# Shaping a minibinder against a Halomonas antitoxin

The target is a Halomonas protein containing an antitoxin Xre/MbcA/ParS toxin-binding domain. The site combines nonpolar side chains on its helices, neighboring loops with polar and charged groups, and the end of the chain shown.

Target sequence: MLLGVPEPTYRRWHKQPTAARLDVNQLERMSLILDIYKALQILLPRADAADAWLHRPNHNPLFAGQPPLDRLLSGLVQDLYVVRQHLADLA

Starting binder, 65 residues: MLALLDSPDGRAGYAVVDTETGEMSVSKKAREFAEEARSNGLPVVTRRLTRAERREVRAALRRRR

Predicted starting complex, target first:
């Protein structure tokens, strides 16, 4: 989802002769992102509140005064793991 | 606006309630999260749980696996 490469047209993805296969690291990242959203749904029942939490600067040392979204978009699995563990501990 | 309902005994957990719809979300450490969220400007207030709310939270926590 965060690869930045356009997907092939509808007809091509059925065959995907050169499509990149998701590797274990990409699957782990997707799983961590889904866990983060799941925890946010538990903590913040309103979508606008969850969105606001992601975009607002956060003074928790985990986010160092930056929006939590910045850690999710860093591209590093460790950042996703840290955020997932933080939210899971609270949910 | 979200209302965080804290449990004075701590055993039932805490709940975040959407004050417009009444939808409740139960978490183990919602107080810690709500304090963090409030300090960062999210519209969160806190109050104590009523007896009925404590029962509902306890039941919801039992259902969460």
């Amino acid at each position: 989802m965060l690869l930045g490469v356009p997907e092939p047209t509808y007809r091509r993805w059925h065959k995907q002769p050169t499509a990149a296969r998701l590797d274990v690291n990409q699957l782990e990242r997707m799983s961590l992102i889904l866990d983060i959203y799941k925890a946010l749904q538990i903590l913040l029942p309103r979508a606008d509140a969850a969105d606001a939490w992601l975009h607002r600067p956060n003074h928790n040392p985990l986010f160092a005064g930056q929006p939590p979204l910045d850690r999710l978009l860093s591209g590093l699995v460790q950042d996703l793991y840290v955020v997932r563990q933080h939210l899971a501990d609270l949910a | 606006m979200l209302a965080l309902l804290d449990s004075p005994d701590g055993r039932a957990g805490y709940a975040v309630v959407d004050t417009e719809t009444g939808e409740m979300s139960v978490s183990k450490k919602a107080r810690e999260f709500a304090e963090e969220a409030r300090s960062n400007g999210l519209p969160v207030v806190t109050r104590r749980l009523t007896r009925a709310e404590r029962r509902e939270v306890r039941a919801a926590l039992r259902r969460r696996r």

All structures and binding outcomes here come from computation, and none has been measured. Each round mutates the best design so far. Target residues are always labelled as such, and all others belong to the binder.

## The second strand and first helix

Round 1. S25, on the second strand, hydrogen-bonds to the backbone of target I42 and rests against target P45. What does S25N do?

Result: The variant is predicted to bind worse and is dropped. It cannot be placed reliably on the target, so contacts offer no explanation.

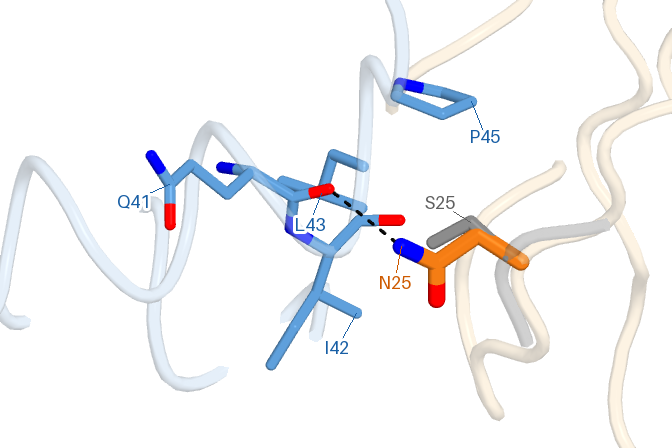
S25N beside target Q41, I42, L43 and P45, with the old side chain gray, the new one orange and target residues blue. Dashes in these pictures mark polar contacts in a single prediction; the description keeps to bonds found in a majority of the models.

Round 2. F33, on the first helix, lies against target L43, L44, W53 and L90. How does F33E fare?

Result: It ranks lower, with no dependable binding position, and F33 stays. Burying a charge among these nonpolar side chains is probably costly.

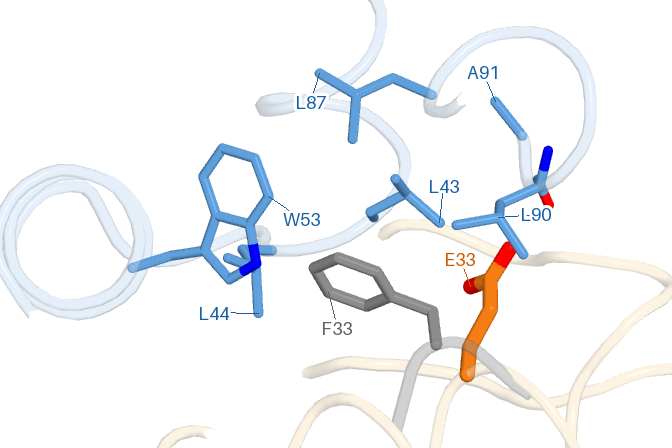
F33E laid onto the earlier pose, among target L43, L44, W53 and L90.

Round 3. Loop residue E20 forms a salt bridge with target R46, S25 meets target I42 and P45, and helix residue N40 hydrogen-bonds to target R56, N58 and H59. What follows from E20A, S25V and N40F?

Result: The combination is predicted to be damaging and is discarded. No clear pose emerges. Each mutation removes a polar side chain, so any could be responsible.

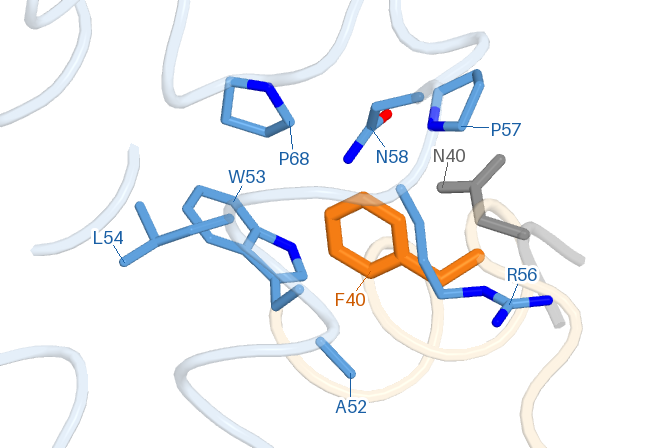
N40F laid onto the earlier pose, near target W53, R56 and N58.

## Loops around the interface

Round 4. Loop residue D6 has no lasting target contact, while L42, in another loop, touches target A52, W53 and R56. What happens with D6N and L42F?

Result: This design is expected to be a stronger binder, and both mutations are kept. F42 retains leucine's partners and adds target A49, while N6 makes no steady contact. The larger ring may fill the patch better, though its effect is not isolated.

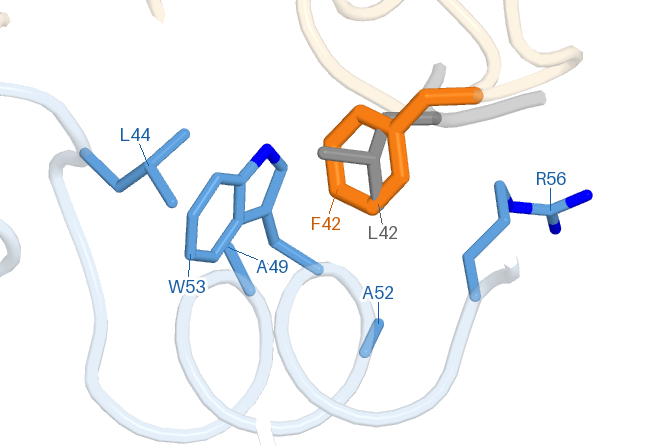
L42F beside target A49, A52, W53 and R56.

Round 5. Loop residue L5 has no consistent partner on the target. Does L5G matter?

Result: The mutation is predicted to be advantageous and carries forward. G5 only grazes target I42, and some packing elsewhere disappears, including L2 against target P45. The contacts do not explain the gain.

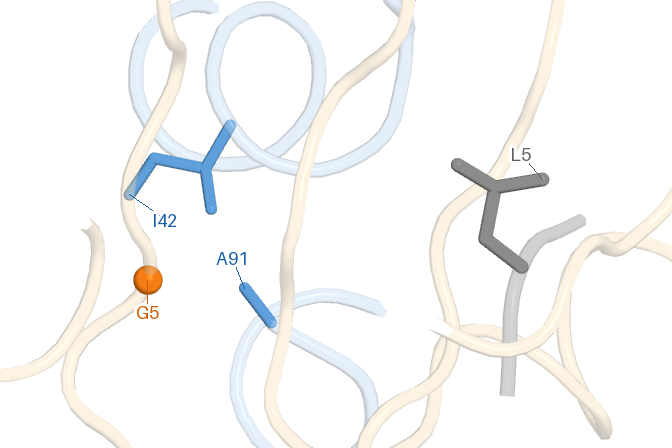
L5G near target I42 and A91, with the old binder laid onto the new pose.

Round 6. D9 is another loop residue without steady target contact. What is the effect of D9G?

Result: The design ranks higher and becomes the best design so far. G9 has no steady contact either. Removing a charge or freeing the backbone might help indirectly.

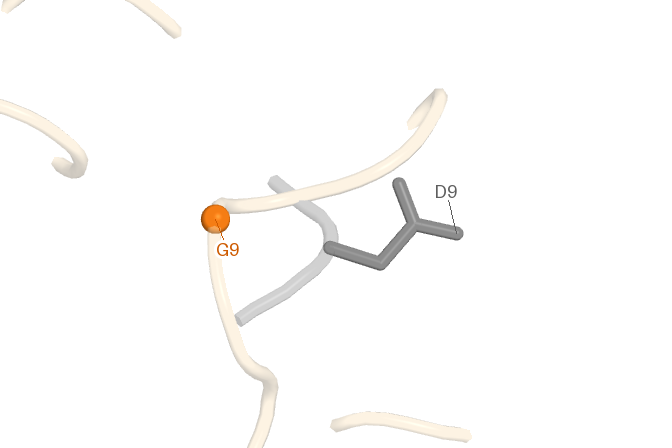
D9G, with the old binder laid onto the new pose and no target residue close enough to draw.

## Around target P45 and H59

Round 7. Loop residue R11 has no regular partner, V16 on the first strand touches target P45, and S25 now bonds to the backbone of target I42 and L43 while touching target P45. How do R11N, V16I and S25N fare?

Result: Together they are predicted to bind better, and all are kept. N11 remains unengaged, I16 touches target P45, and N25 bonds to the backbone of target I42. New hydrogen bonds join N6 to the backbone of target P45, and G10 to that of target A91. Since S25N alone ranks lower in round 1, its effect seems to depend on its surroundings, or the other mutations outweigh it.

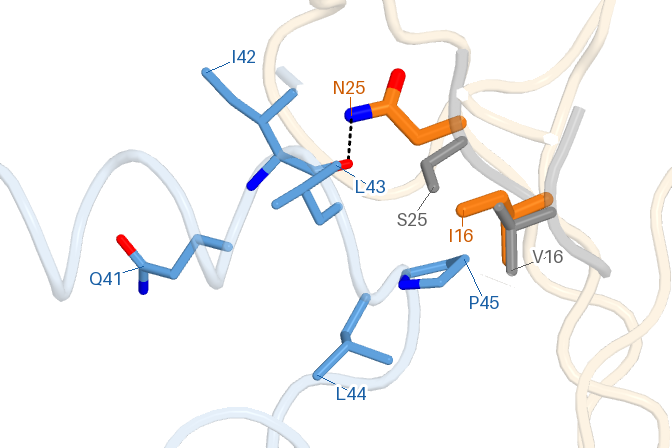
S25N and V16I beside target I42, L43 and P45.

Round 8. N6 now hydrogen-bonds to the backbone of target Q41, L44 and P45, and I16 leans on target P45. What do N6I and I16V do?

Result: The variant is expected to be a far weaker binder and is set aside. V16 touches target L43 and P45, but I6 holds no steady contact, and G10 loses its bond to target A91. The likelier cause is N6I, because isoleucine's side chain cannot form hydrogen bonds.

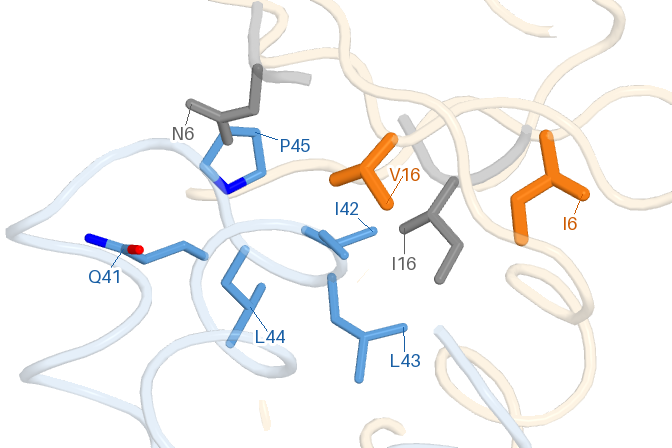
I16V and N6I with target Q41, L43, L44 and P45.

Round 9. S39, on the first helix, just brushes target H59. What does S39M change?

Result: It is predicted to be tolerated, ranking about the same, and is not adopted. M39 also only skims target H59, suggesting that this position contributes little.

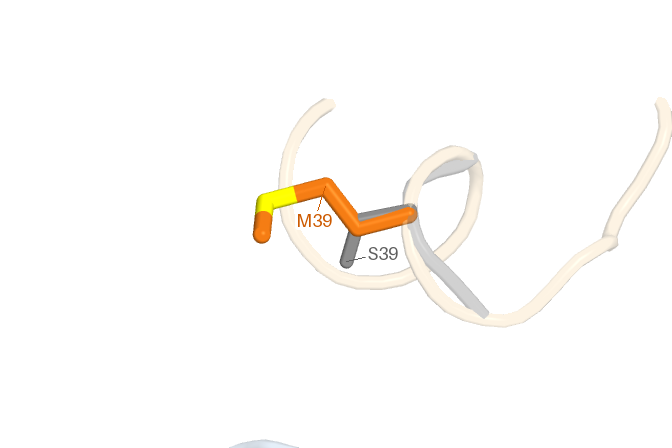
S39M, with no target residue close enough to draw.

Round 10. N6 bonds to the target backbone, E23 on the second strand touches target P45, and S39 brushes target H59. What comes of N6L, E23K and S39M?

Result: The design ranks far lower and is dropped. K23 adds a bond to the backbone of target P45, but L6 and M39 lack stable contacts, and G10 again loses target A91. The parallel with round 8 points to the missing asparagine, although the charge reversal could contribute.

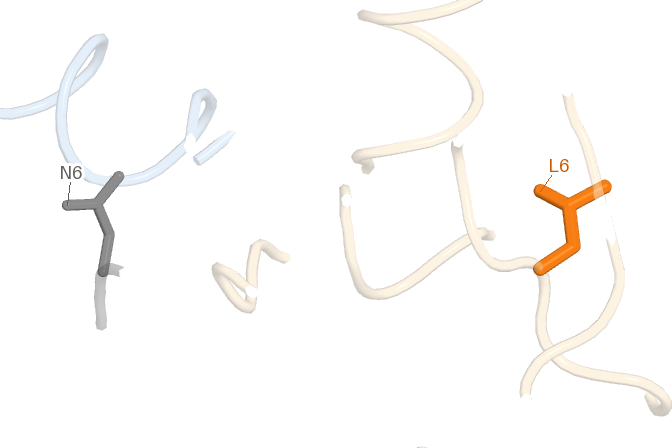
N6L, with the old binder laid onto the new pose and no target residue near enough to show.

## The nonpolar patch around target W53

Round 11. E23 touches target P45, loop residue S27 touches target A91, and F42 sits against target A52, W53 and R56. How do E23P, S27A and F42Y fare?

Result: By the model, this variant is far less likely to bind, and it is not kept. Its placement is uncertain. Proline may disrupt the strand, or tyrosine's hydroxyl may suit the patch poorly.

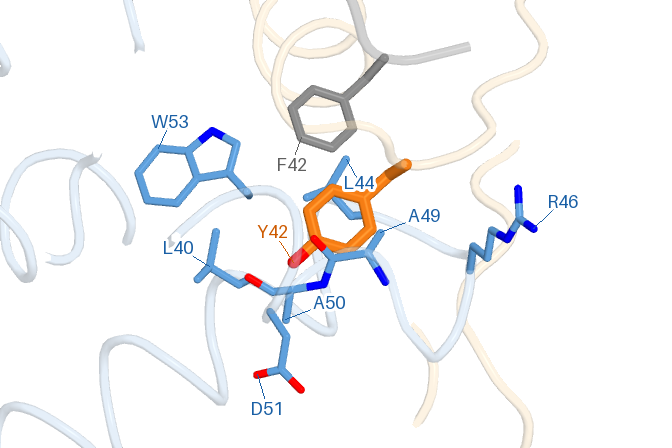
F42Y laid onto the earlier pose, near target L44, A49 and W53.

Round 12. F33 covers target L43, L44 and L90, F42 covers target A52 and R56, and both meet target W53. What happens with F33S and F42H?

Result: Predicted binding is far worse, with no reliable pose, so both phenylalanines stay. Smaller, more polar side chains probably cover this surface poorly, though the two effects cannot be separated.

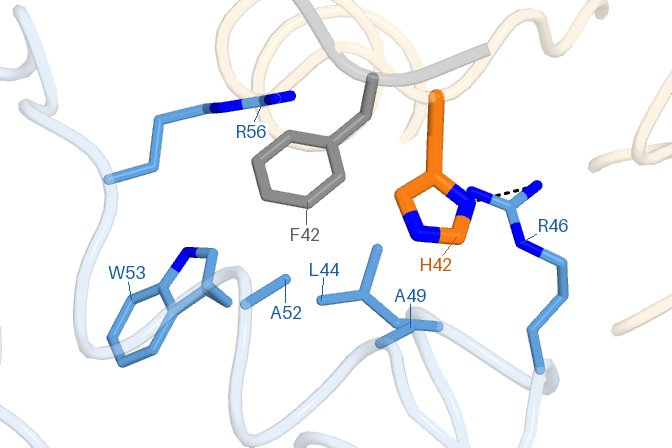
F42H beside target A49, A52, W53 and R56.

Round 13. E20 pairs with target R46, loop residue K29 holds target L90 through packing and a backbone hydrogen bond, and F33 covers the nonpolar patch. What about E20N, K29R and F33I?

Result: The set is predicted to be highly damaging and is discarded. The model finds no convincing placement. Losing the salt bridge or the flat ring could explain this, and K29R cannot be ruled out.

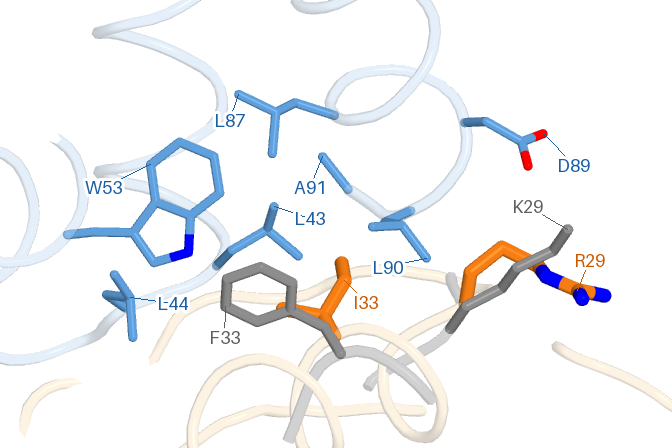
F33I and K29R laid onto the earlier pose, near target L43, W53 and L90.

## The strands and the polar rim

Round 14. Loop residues A3 and G13 have no lasting target contacts, and I16 touches target P45. What do A3P, G13P and I16V do?

Result: The design is more likely to bind, by the model, and all three carry forward. Neither proline engages the target, and V16 still touches target P45. S7 now meets target Q41, and N25 adds a bond to that residue's backbone, while N6 loses target Q41 and L44. The prolines may stiffen the loops helpfully. Valine's return also suggests that N6I is the main problem in round 8.

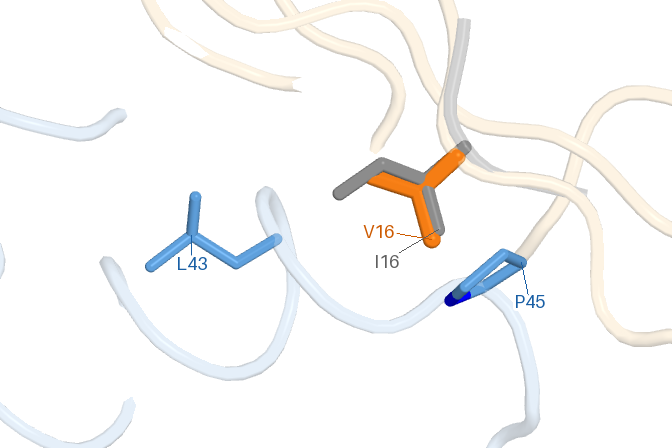
I16V beside target L43 and P45.

Round 15. D18, on the first strand, forms a salt bridge with target R46, S27 touches target A91, and N40 hydrogen-bonds to target N58 and H59. What follows from D18N, S27F and N40H?

Result: The variant ranks far lower, has no trustworthy pose and is dropped. Lost charge at 18, crowding at 27 and altered hydrogen bonding at 40 are all plausible causes.

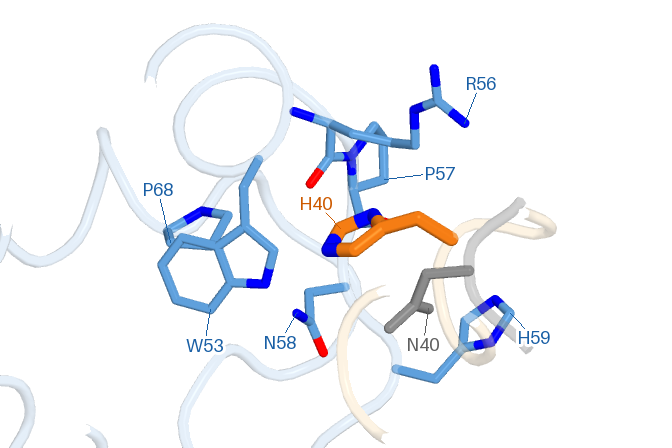
N40H laid onto the earlier pose, near target R56, N58 and H59.

Round 16. D18 pairs with target R46, loop residue K28 bonds to the backbone of target A88, L90 and A91, and S39 grazes target H59. How do D18L, K28G and S39A fare?

Result: A much weaker binder is expected, and none is kept. No pose is well defined. Leucine cannot form the salt bridge and glycine lacks lysine's packing surface, so these seem likelier causes than S39A.

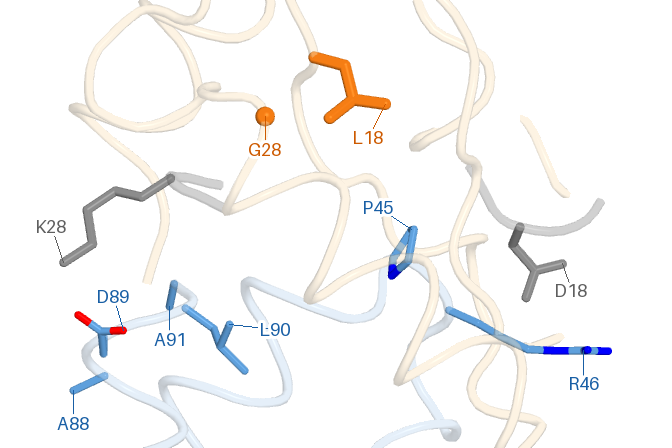
K28G and D18L laid onto the earlier pose, with target R46, A88, L90 and A91.

Round 17. N6 now only brushes target P45, E20 pairs with target R46, and N25 bonds to the backbone of target Q41 and I42. What is the effect of N6D, E20D and N25R?

Result: The variant is predicted to bind far worse and is set aside. D6 has no steady contact, D20 keeps the salt bridge, and R25 lies along target I42 through P45, retaining the bond to target Q41. The bond to target I42 disappears, as does S7's contact with target Q41. These losses may matter, but hardly explain so large a drop.

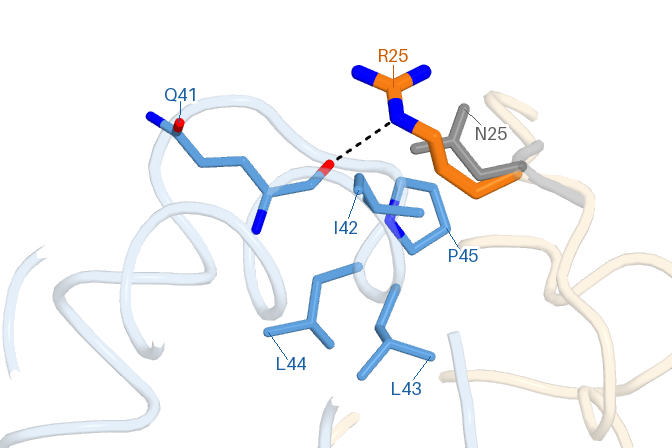
N25R beside target Q41, I42, L43, L44 and P45.

## The whole interface

The best design overall comes from round 14 and ranks far higher than the start. It carries A3P, L5G, D6N, D9G, R11N, G13P, S25N and L42F.

Final sequence: MLPLGNSPGGNAPYAVVDTETGEMNVSKKAREFAEEARSNGFPVVTRRLTRAERREVRAALRRRR

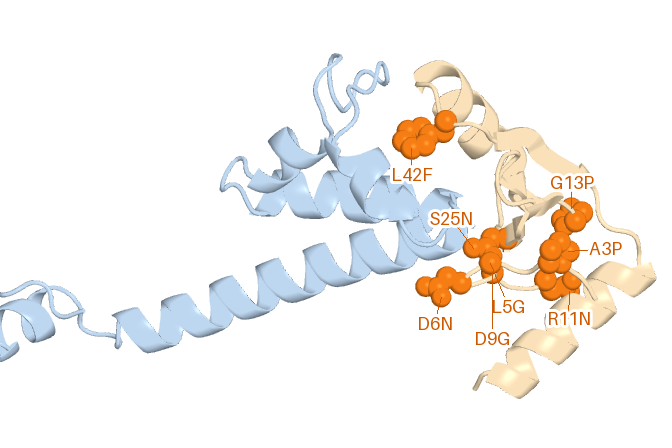
The final complex, with the target pale blue, the binder pale orange and side chains that differ from the start as orange spheres.

The predictions favor phenylalanines at 33 and 42, covering the nonpolar surface formed by target L43, L44, A52, W53 and L90. Around them, they favor acidic residues at 18 and 20 facing target R46, valine or isoleucine at 16 against target P45, and asparagine at 40 bonding to target N58 and H59. K28 and K29 hold the end of the target chain through packing and backbone bonds. Many of these preferences are inferred from grouped mutations.

In the binder's early loop, the predictions favor glycines at 5 and 9 and, alongside other mutations, asparagine at 6 and prolines at 3 and 13. Asparagine at 25 suits the target backbone only in the later designs. They argue against charge or polarity at the phenylalanine positions, nonpolar replacements at 6, and removing the acids beside target R46.